# Redesigning a minibinder against an E. coli HPr domain

The starting design was a 68-residue minibinder that laid its first and third helices against the target, the HPr domain of the multiphosphoryl transfer protein from Escherichia coli O157:H7.

Target sequence: MLTIQFLCPLPNGLHARPAWELKEQCSQWQSEITFINHRQNAKADAKSSLALIGTGTLFNDSCSLNISGSDEEQARRVLEEYIQVRFIDS

Starting design: GRARKIADEVIALMAKNMPPKKLPAYYRLSRRVYAKAAEVERMPGLSEDEIEKKILEAEGDVWDEVFQ

The predicted pose of the binder on its target:
């Protein structure tokens, strides 16, 4: 299992549009991917937009993606880049 | 139908984290999400993902307008 830790960079929070985009990025992998919002103590299947929205994630919340599976190494590298570069533009 | 259920769920979830002073505008504009849901329920052959995407796009447009 590999973990990506980040602060939510979205000024308007993890609302429907960025949640859909994150779900699309996570759904490309065989690995199980769990999103965790540490402030809310909430966990979600990162392959479900509605579950992600349900975490109530706001700007600067402490978050993690936990990635576990046969392709976890490649998934971590790609998703870490997505979160750093593209996620904020959602 | 499925589109209406998604609309109900996403609006309830987003409203929980909406600043209170923006809630009246959000609920008023969210009528457009329900109008989209009605349109989508009349569309044949859509997958669950396609239905969800259309509803979430409509809610995203409302969200963007509230935070302008």
């Amino acid at each position: 299992m590999l973990t990506i830790q980040f602060l939510c960079p979205l000024p308007n929070g993890l609302h429907a549009r960025p949640a859909w985009e994150l779900k699309e990025q996570c759904s490309q992998w065989q690995s199980e991917i769990t999103f965790i919002n540490h402030r809310q103590n909430a966990k979600a299947d990162a392959k479900s937009s509605l579950a992600l929205i349900g975490t109530g994630t706001l700007f600067n919340d402490s978050c993690s993606l936990n990635i576990s599976g046969s392709d976890e190494e490649q998934a971590r590298r790609v998703l870490e880049e997505y979160i750093q570069v593209r996620f904020i533009d959602s | 139908g499925r589109a209406r259920k998604i609309a109900d769920e996403v609006i309830a979830l987003m409203a929980k984290n909406m600043p209170p002073k923006k809630l009246p505008a959000y609920y008023r504009l969210s009528r457009r999400v329900y109008a989209k849901a009605a349109e989508v329920e009349r569309m044949p052959g859509l997958s669950e993902d396609e239905i969800e995407k259309k509803i979430l796009e409509a809610e995203g447009d409302v969200w963007d307008e509230v935070f302008q």

Binder helix 1 rested on target H15, L50, I53, G54, G56 and L58. Helix 3 covered target H15, A16 and W20, and its D61 and D64 formed salt bridges with target R17. All structures were modeled, so every effect on binding is a prediction rather than a measurement.

## D49→N + E57→D

In helix 3, binder D49 grazed target W20 and K23, and binder E57 just reached target R17. With D49→N + E57→D, the variant was predicted to bind more tightly and became the best design so far.

N49 hydrogen-bonded to target K23 and E24, while D57 made a salt bridge and a backbone hydrogen bond with target R17. Binder E52 gained bonds to target K23 and S49. Removing a negative charge near target E24 may have helped, though neither substitution was tested alone.

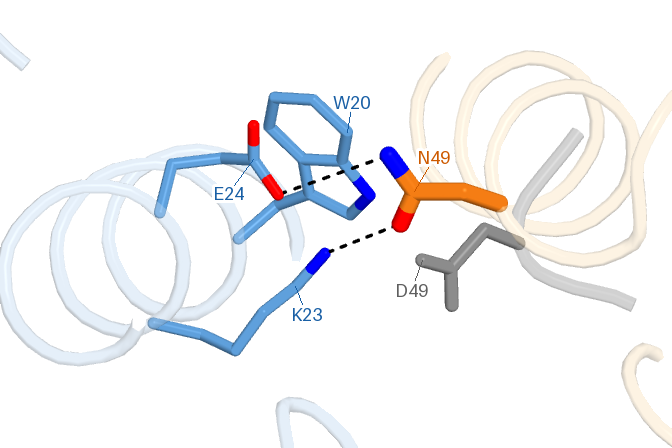
D49→N beside target W20, K23 and E24, with the old side chain gray, the new one orange and target residues blue. Throughout, dashed lines are the polar contacts of just the one model drawn; only those that persist from model to model count as bonds in the text.

## L13→H + M14→Y

In helix 1, binder L13 lay against target L50, I53 and G54, and binder M14 against target H15 and I53. This pair was predicted to bind far more weakly and was dropped.

H13 and Y14 hydrogen-bonded to the target backbone at I53 and A16, respectively, but binder positions 9, 10 and 13 lost target L50. The new bonds probably could not repay that lost hydrophobic contact.

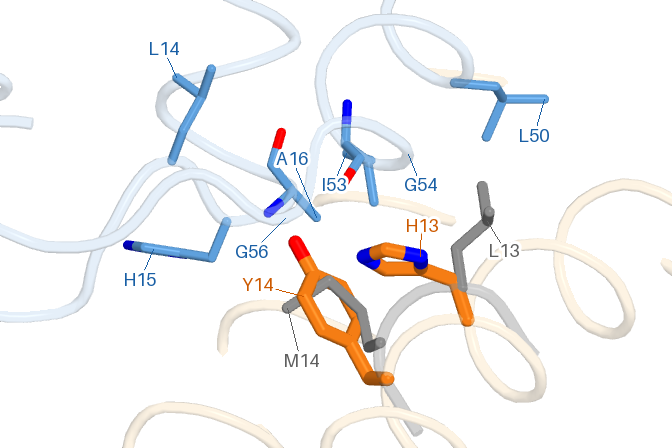
L13→H + M14→Y near target H15, A16, L50 and I53.

## L13→V + K53→Y + G60→W

Binder L13 covered target L50, I53 and G54; in helix 3, K53 leaned on target W20 and G60 skimmed target R17. Predicted binding was weaker, and the substitutions were discarded.

The shorter V13 no longer reached target L50, Y53 stayed on target W20, and W60 spread over target A16, R17 and W20. Its bulk may have shifted helix 3, since binder E52 lost its salt bridge to target K23.

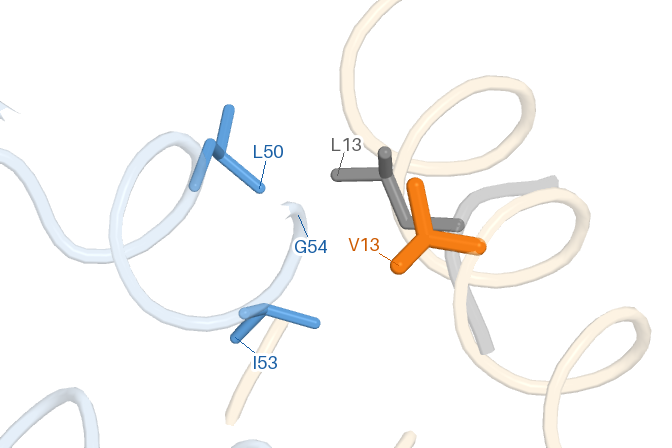
L13→V with target L50, I53 and G54.

## G1→D + V10→I + N17→F

Binder G1 had no lasting target contact; in helix 1, V10 touched target L50 and N17 brushed target I53 and G56. The variant was set aside, as it was predicted to bind much more weakly.

I10 met target A16 and I53, F17 met target G56, and D1 remained free. Binder E9 and L13 both lost target L50, suggesting that helix 1 sat differently.

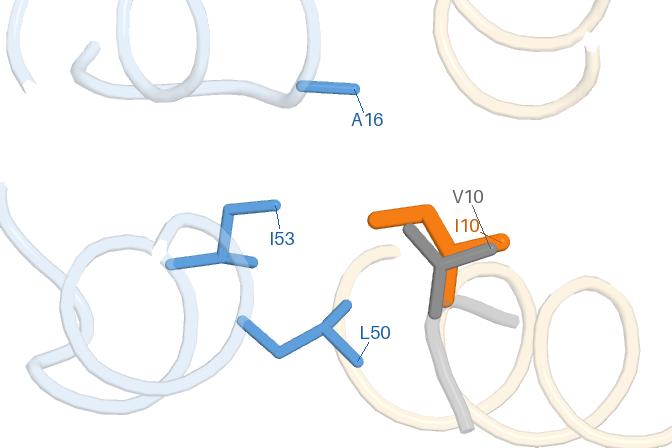
V10→I with target A16, L50 and I53.

## V10→W + K53→R + W63→T

Binder V10, K53 and W63 touched target L50, W20 and H15, respectively. Replacing them gave far weaker predicted binding, so the best design so far stood.

The variant could not be placed reliably on the target. Crowding by W10 was one possibility, but no contacts could confirm it.

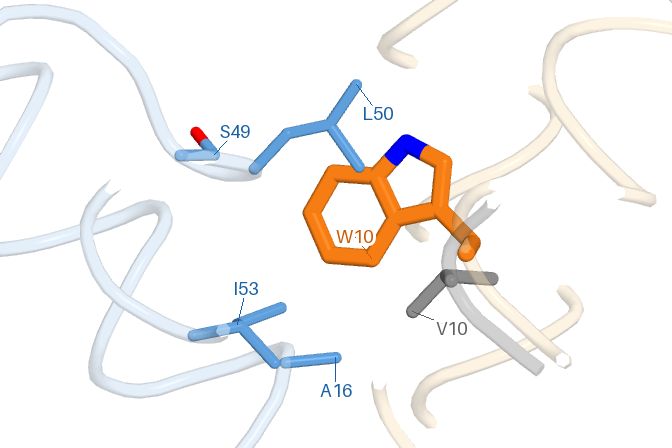
V10→W near target A16, S49, L50 and I53.

## L13→M + M14→Y + E52→Y

Binder L13 and M14 shared target I53, while binder E52 lay on target W20 and bonded to target K23 and S49. This combination was predicted to bind far more weakly and was not kept.

No dependable binding arrangement emerged. Tyrosine could not have preserved the glutamate's salt bridge, which may have contributed.

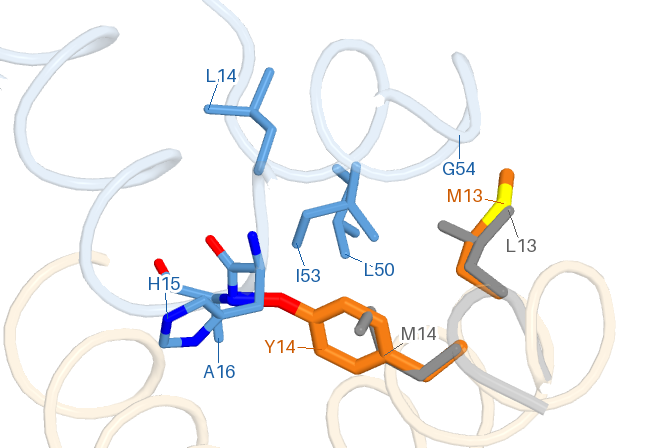
L13→M + M14→Y near target H15, L50, I53 and G54.

## K5→R + E9→K + N49→D

Binder K5 lay outside the interface, E9 touched target L50, and N49 hydrogen-bonded to target K23 and E24. Binding was predicted to weaken, and the variant was dropped.

R5 stayed free and K9 kept target L50. D49 formed a salt bridge with target K23, which binder E52 lost, and sat close to the like-charged target E24. That repulsion plausibly hurt, consistent with the first variant.

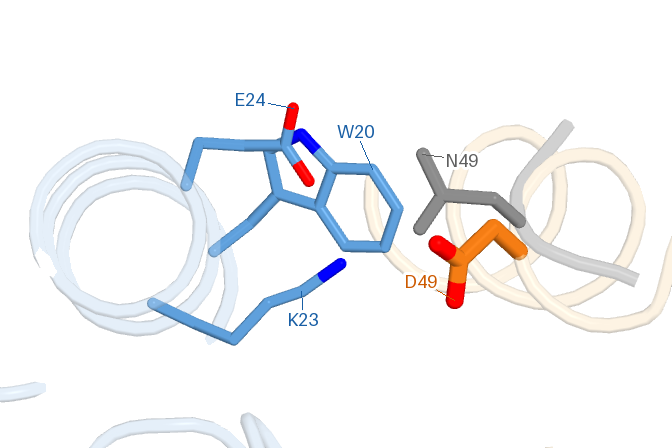
N49→D with target W20, K23 and E24.

## L13→I + L56→T + D61→W

Binder L13 contacted target L50, I53 and G54; in helix 3, L56 sat on target A16 and W20, and D61 paired with target R17. Predicted to bind much more weakly, this variant went no further.

I13 lost target G54, while T56 kept the leucine's partners. W61 rested against target R17 without a salt bridge, and binder D57 lost its bridge too. Poorer charge pairing was a likely cost.

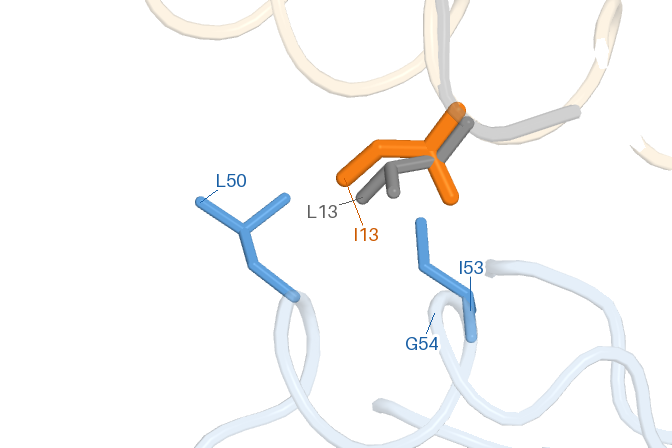
L13→I with target L50, I53 and G54.

## K5→R + R42→K

Neither binder K5 in helix 1 nor R42 in helix 2 consistently touched the target. The variant was predicted to bind about as tightly as the best design so far and was not adopted.

Both substitutions preserved charge and stayed off the interface, which probably explained the result, although binder D57 lost its backbone hydrogen bond with target R17.

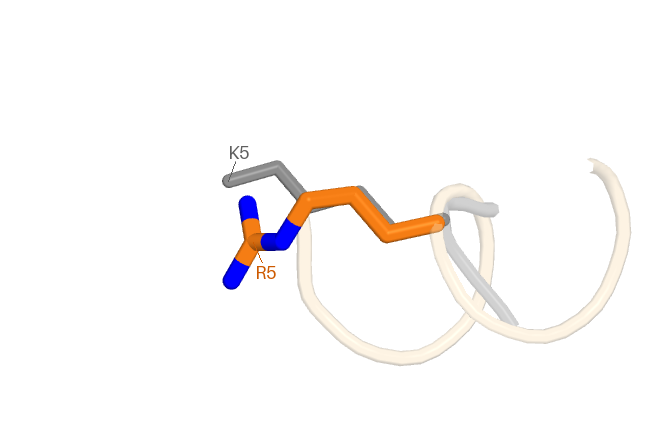
K5→R, with no target residue near enough to draw.

## L13→V + E52→F

Binder L13 covered the patch around target L50, and binder E52 engaged target W20, K23 and S49. Far weaker binding was predicted, and both original residues stayed.

The modeled complex was too uncertain to interpret. Both variants with an aromatic residue at binder position 52 fared badly, but both also changed L13, leaving the cause unresolved.

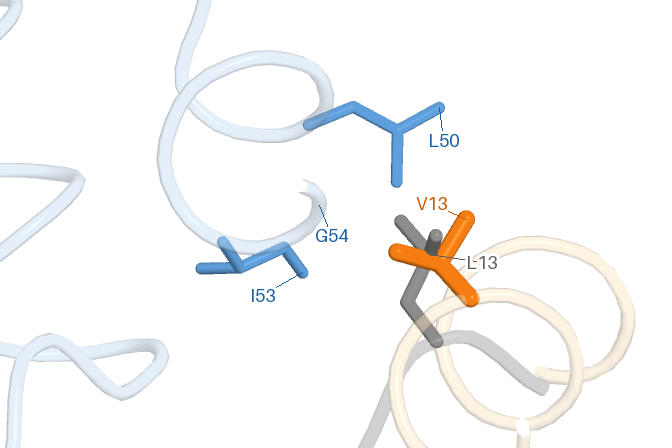
L13→V near target L50, I53 and G54.

## K53→V + D61→W

Binder K53 lay along target W20, and D61 formed a salt bridge with target R17. The pair was predicted to bind far more weakly and was rejected.

V53 still touched target W20, but W61 hardly reached target R17. As with the earlier D61→W, losing the charge pair seemed a likely cause.

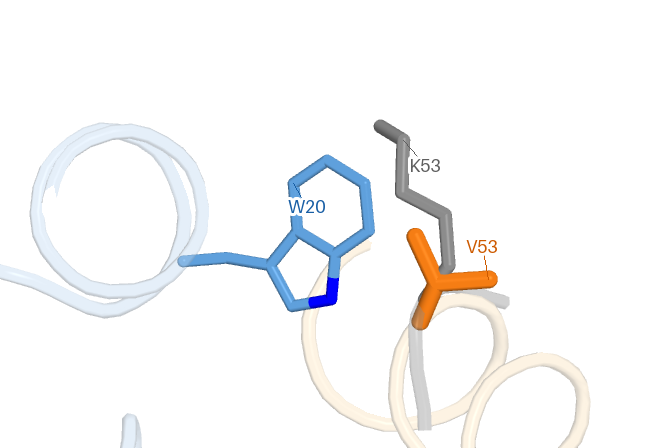
K53→V beside target W20.

## V10→Y + M14→V + D64→K

Binder V10 touched target L50, M14 touched target H15 and I53, and D64 paired with target R17. Predicted binding weakened greatly, so nothing was carried forward.

Y10 reached target S49, L50 and I53, but V14 lost target H15. K64 hydrogen-bonded to the backbone of target S90 while placing a positive charge beside target R17, probably turning attraction into repulsion.

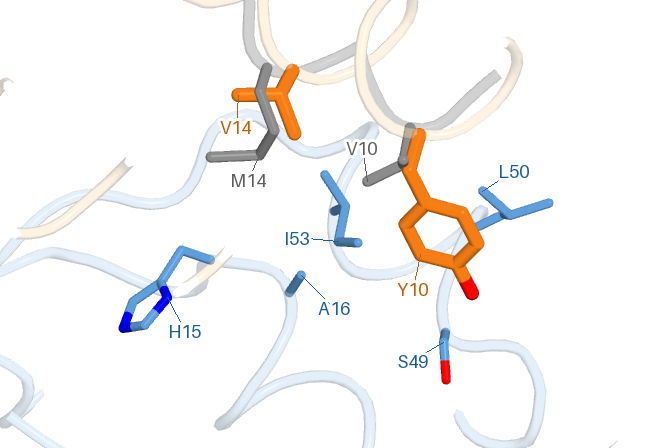
V10→Y + M14→V with target H15, S49, L50 and I53.

## M14→Q + L56→F + W63→H

Binder M14 contacted target H15 and I53, L56 contacted target A16 and W20, and W63 rested on target H15. This variant was predicted to bind far more tightly and became the best design so far.

F56 kept the leucine's partners and added target S49, L50 and I53. Q14 retained the methionine's contacts, and H63 added target N12. The phenyl ring may have filled a largely hydrophobic space better, but its contribution was not isolated.

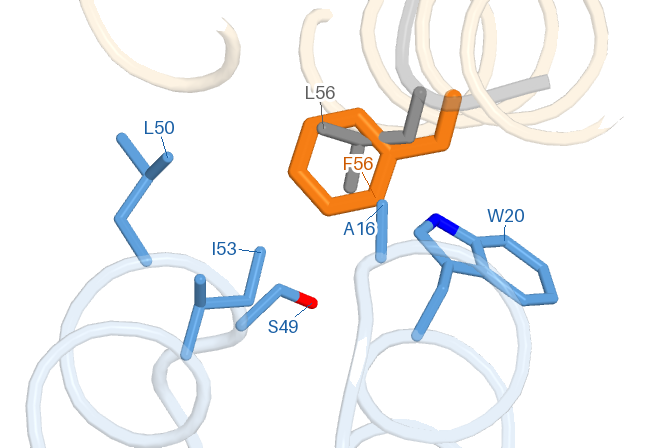
L56→F among target A16, W20, S49, L50 and I53.

## E9→W + F56→T

Binder E9 touched target L50, while F56 spanned the surface from target W20 to I53. Predicted binding was essentially unchanged, and the variant was not adopted.

W9 stayed on target L50, and T56 touched target A16, R17 and W20. Either W9 compensated for the missing ring, or F56 mattered less than its contacts suggested.

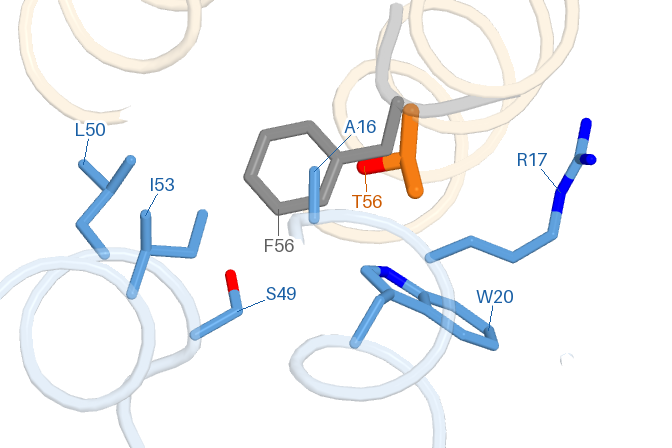
F56→T among target A16, R17, W20, L50 and I53.

## N49→W + F56→N + F67→D

Along helix 3, binder N49 bonded to target K23 and E24, F56 lay between target W20 and I53, and F67 grazed target N12. The variant was predicted to bind much more weakly and was discarded.

Its position on the target was uncertain. Giving up both the amide's hydrogen bonds and the ring's packing may have been too costly.

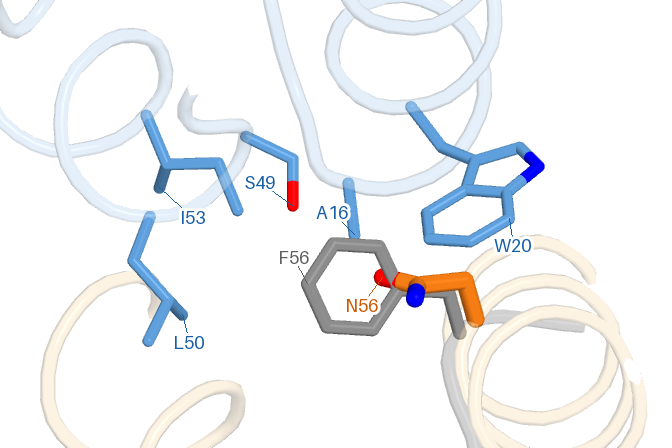
F56→N near target A16, W20, L50 and I53.

## E9→K + V10→L + A25→L

Binder E9 touched target L50, V10 only skimmed target A16, L50 and I53, and A25 in helix 2 had no regular target partner. Slightly tighter binding was predicted, and the substitutions were kept.

L10 settled against target A16 and L50, K9 retained target L50, and L25 stayed off the interface. Binder L13 regained target G54, and G60 gained a backbone hydrogen bond with target R17. Leucine's longer reach may have supplied the small gain.

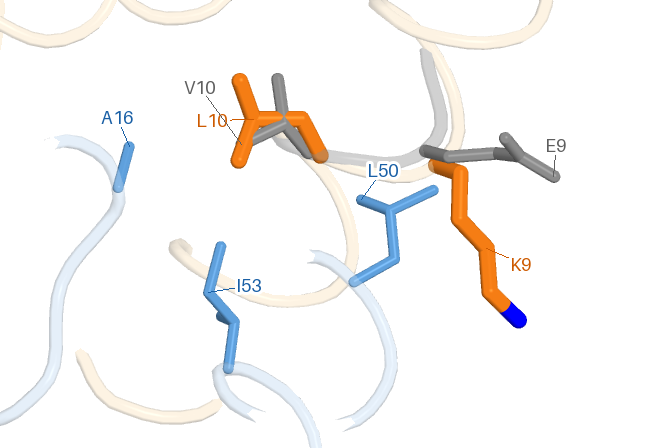
E9→K + V10→L with target A16, L50 and I53.

## The final design and what the predictions favored

The best design overall carried E9→K + V10→L + M14→Q + A25→L + D49→N + L56→F + E57→D + W63→H. It was predicted to bind far more tightly than the start, with a confidently modeled interface.

Final design: GRARKIADKLIALQAKNMPPKKLPLYYRLSRRVYAKAAEVERMPGLSENEIEKKIFDAEGDVHDEVFQ

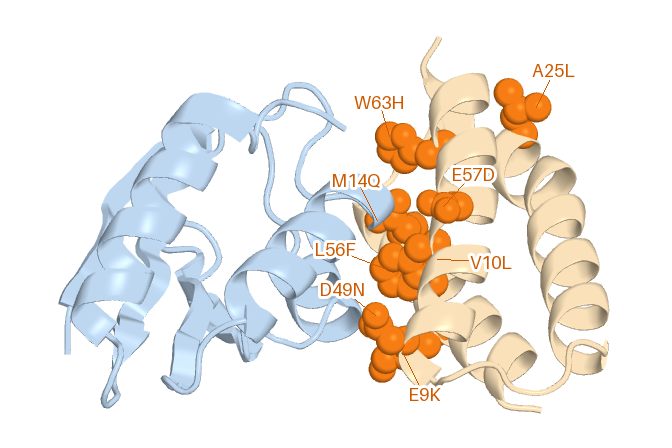
The final complex, with the target pale blue, the binder pale orange and side chains that differ from the start as orange spheres.

The predictions favored hydrophobic coverage of target A16, W20, L50 and I53, supplied by binder L10, L13 and F56, although T56 was tolerated alongside W9. Around this core, they favored neutral N49 beside target K23 and E24, acidic E52 near target K23, acidic D57, D61 and D64 around target R17, and polar Q14 and H63 against target H15.

Because substitutions came in groups, these preferences remained inferences. The changes to avoid appeared to be replacing binder L13, putting aromatic residues at binder positions 10, 14 or 52, placing a negative charge beside target E24, and removing the acids that paired with target R17.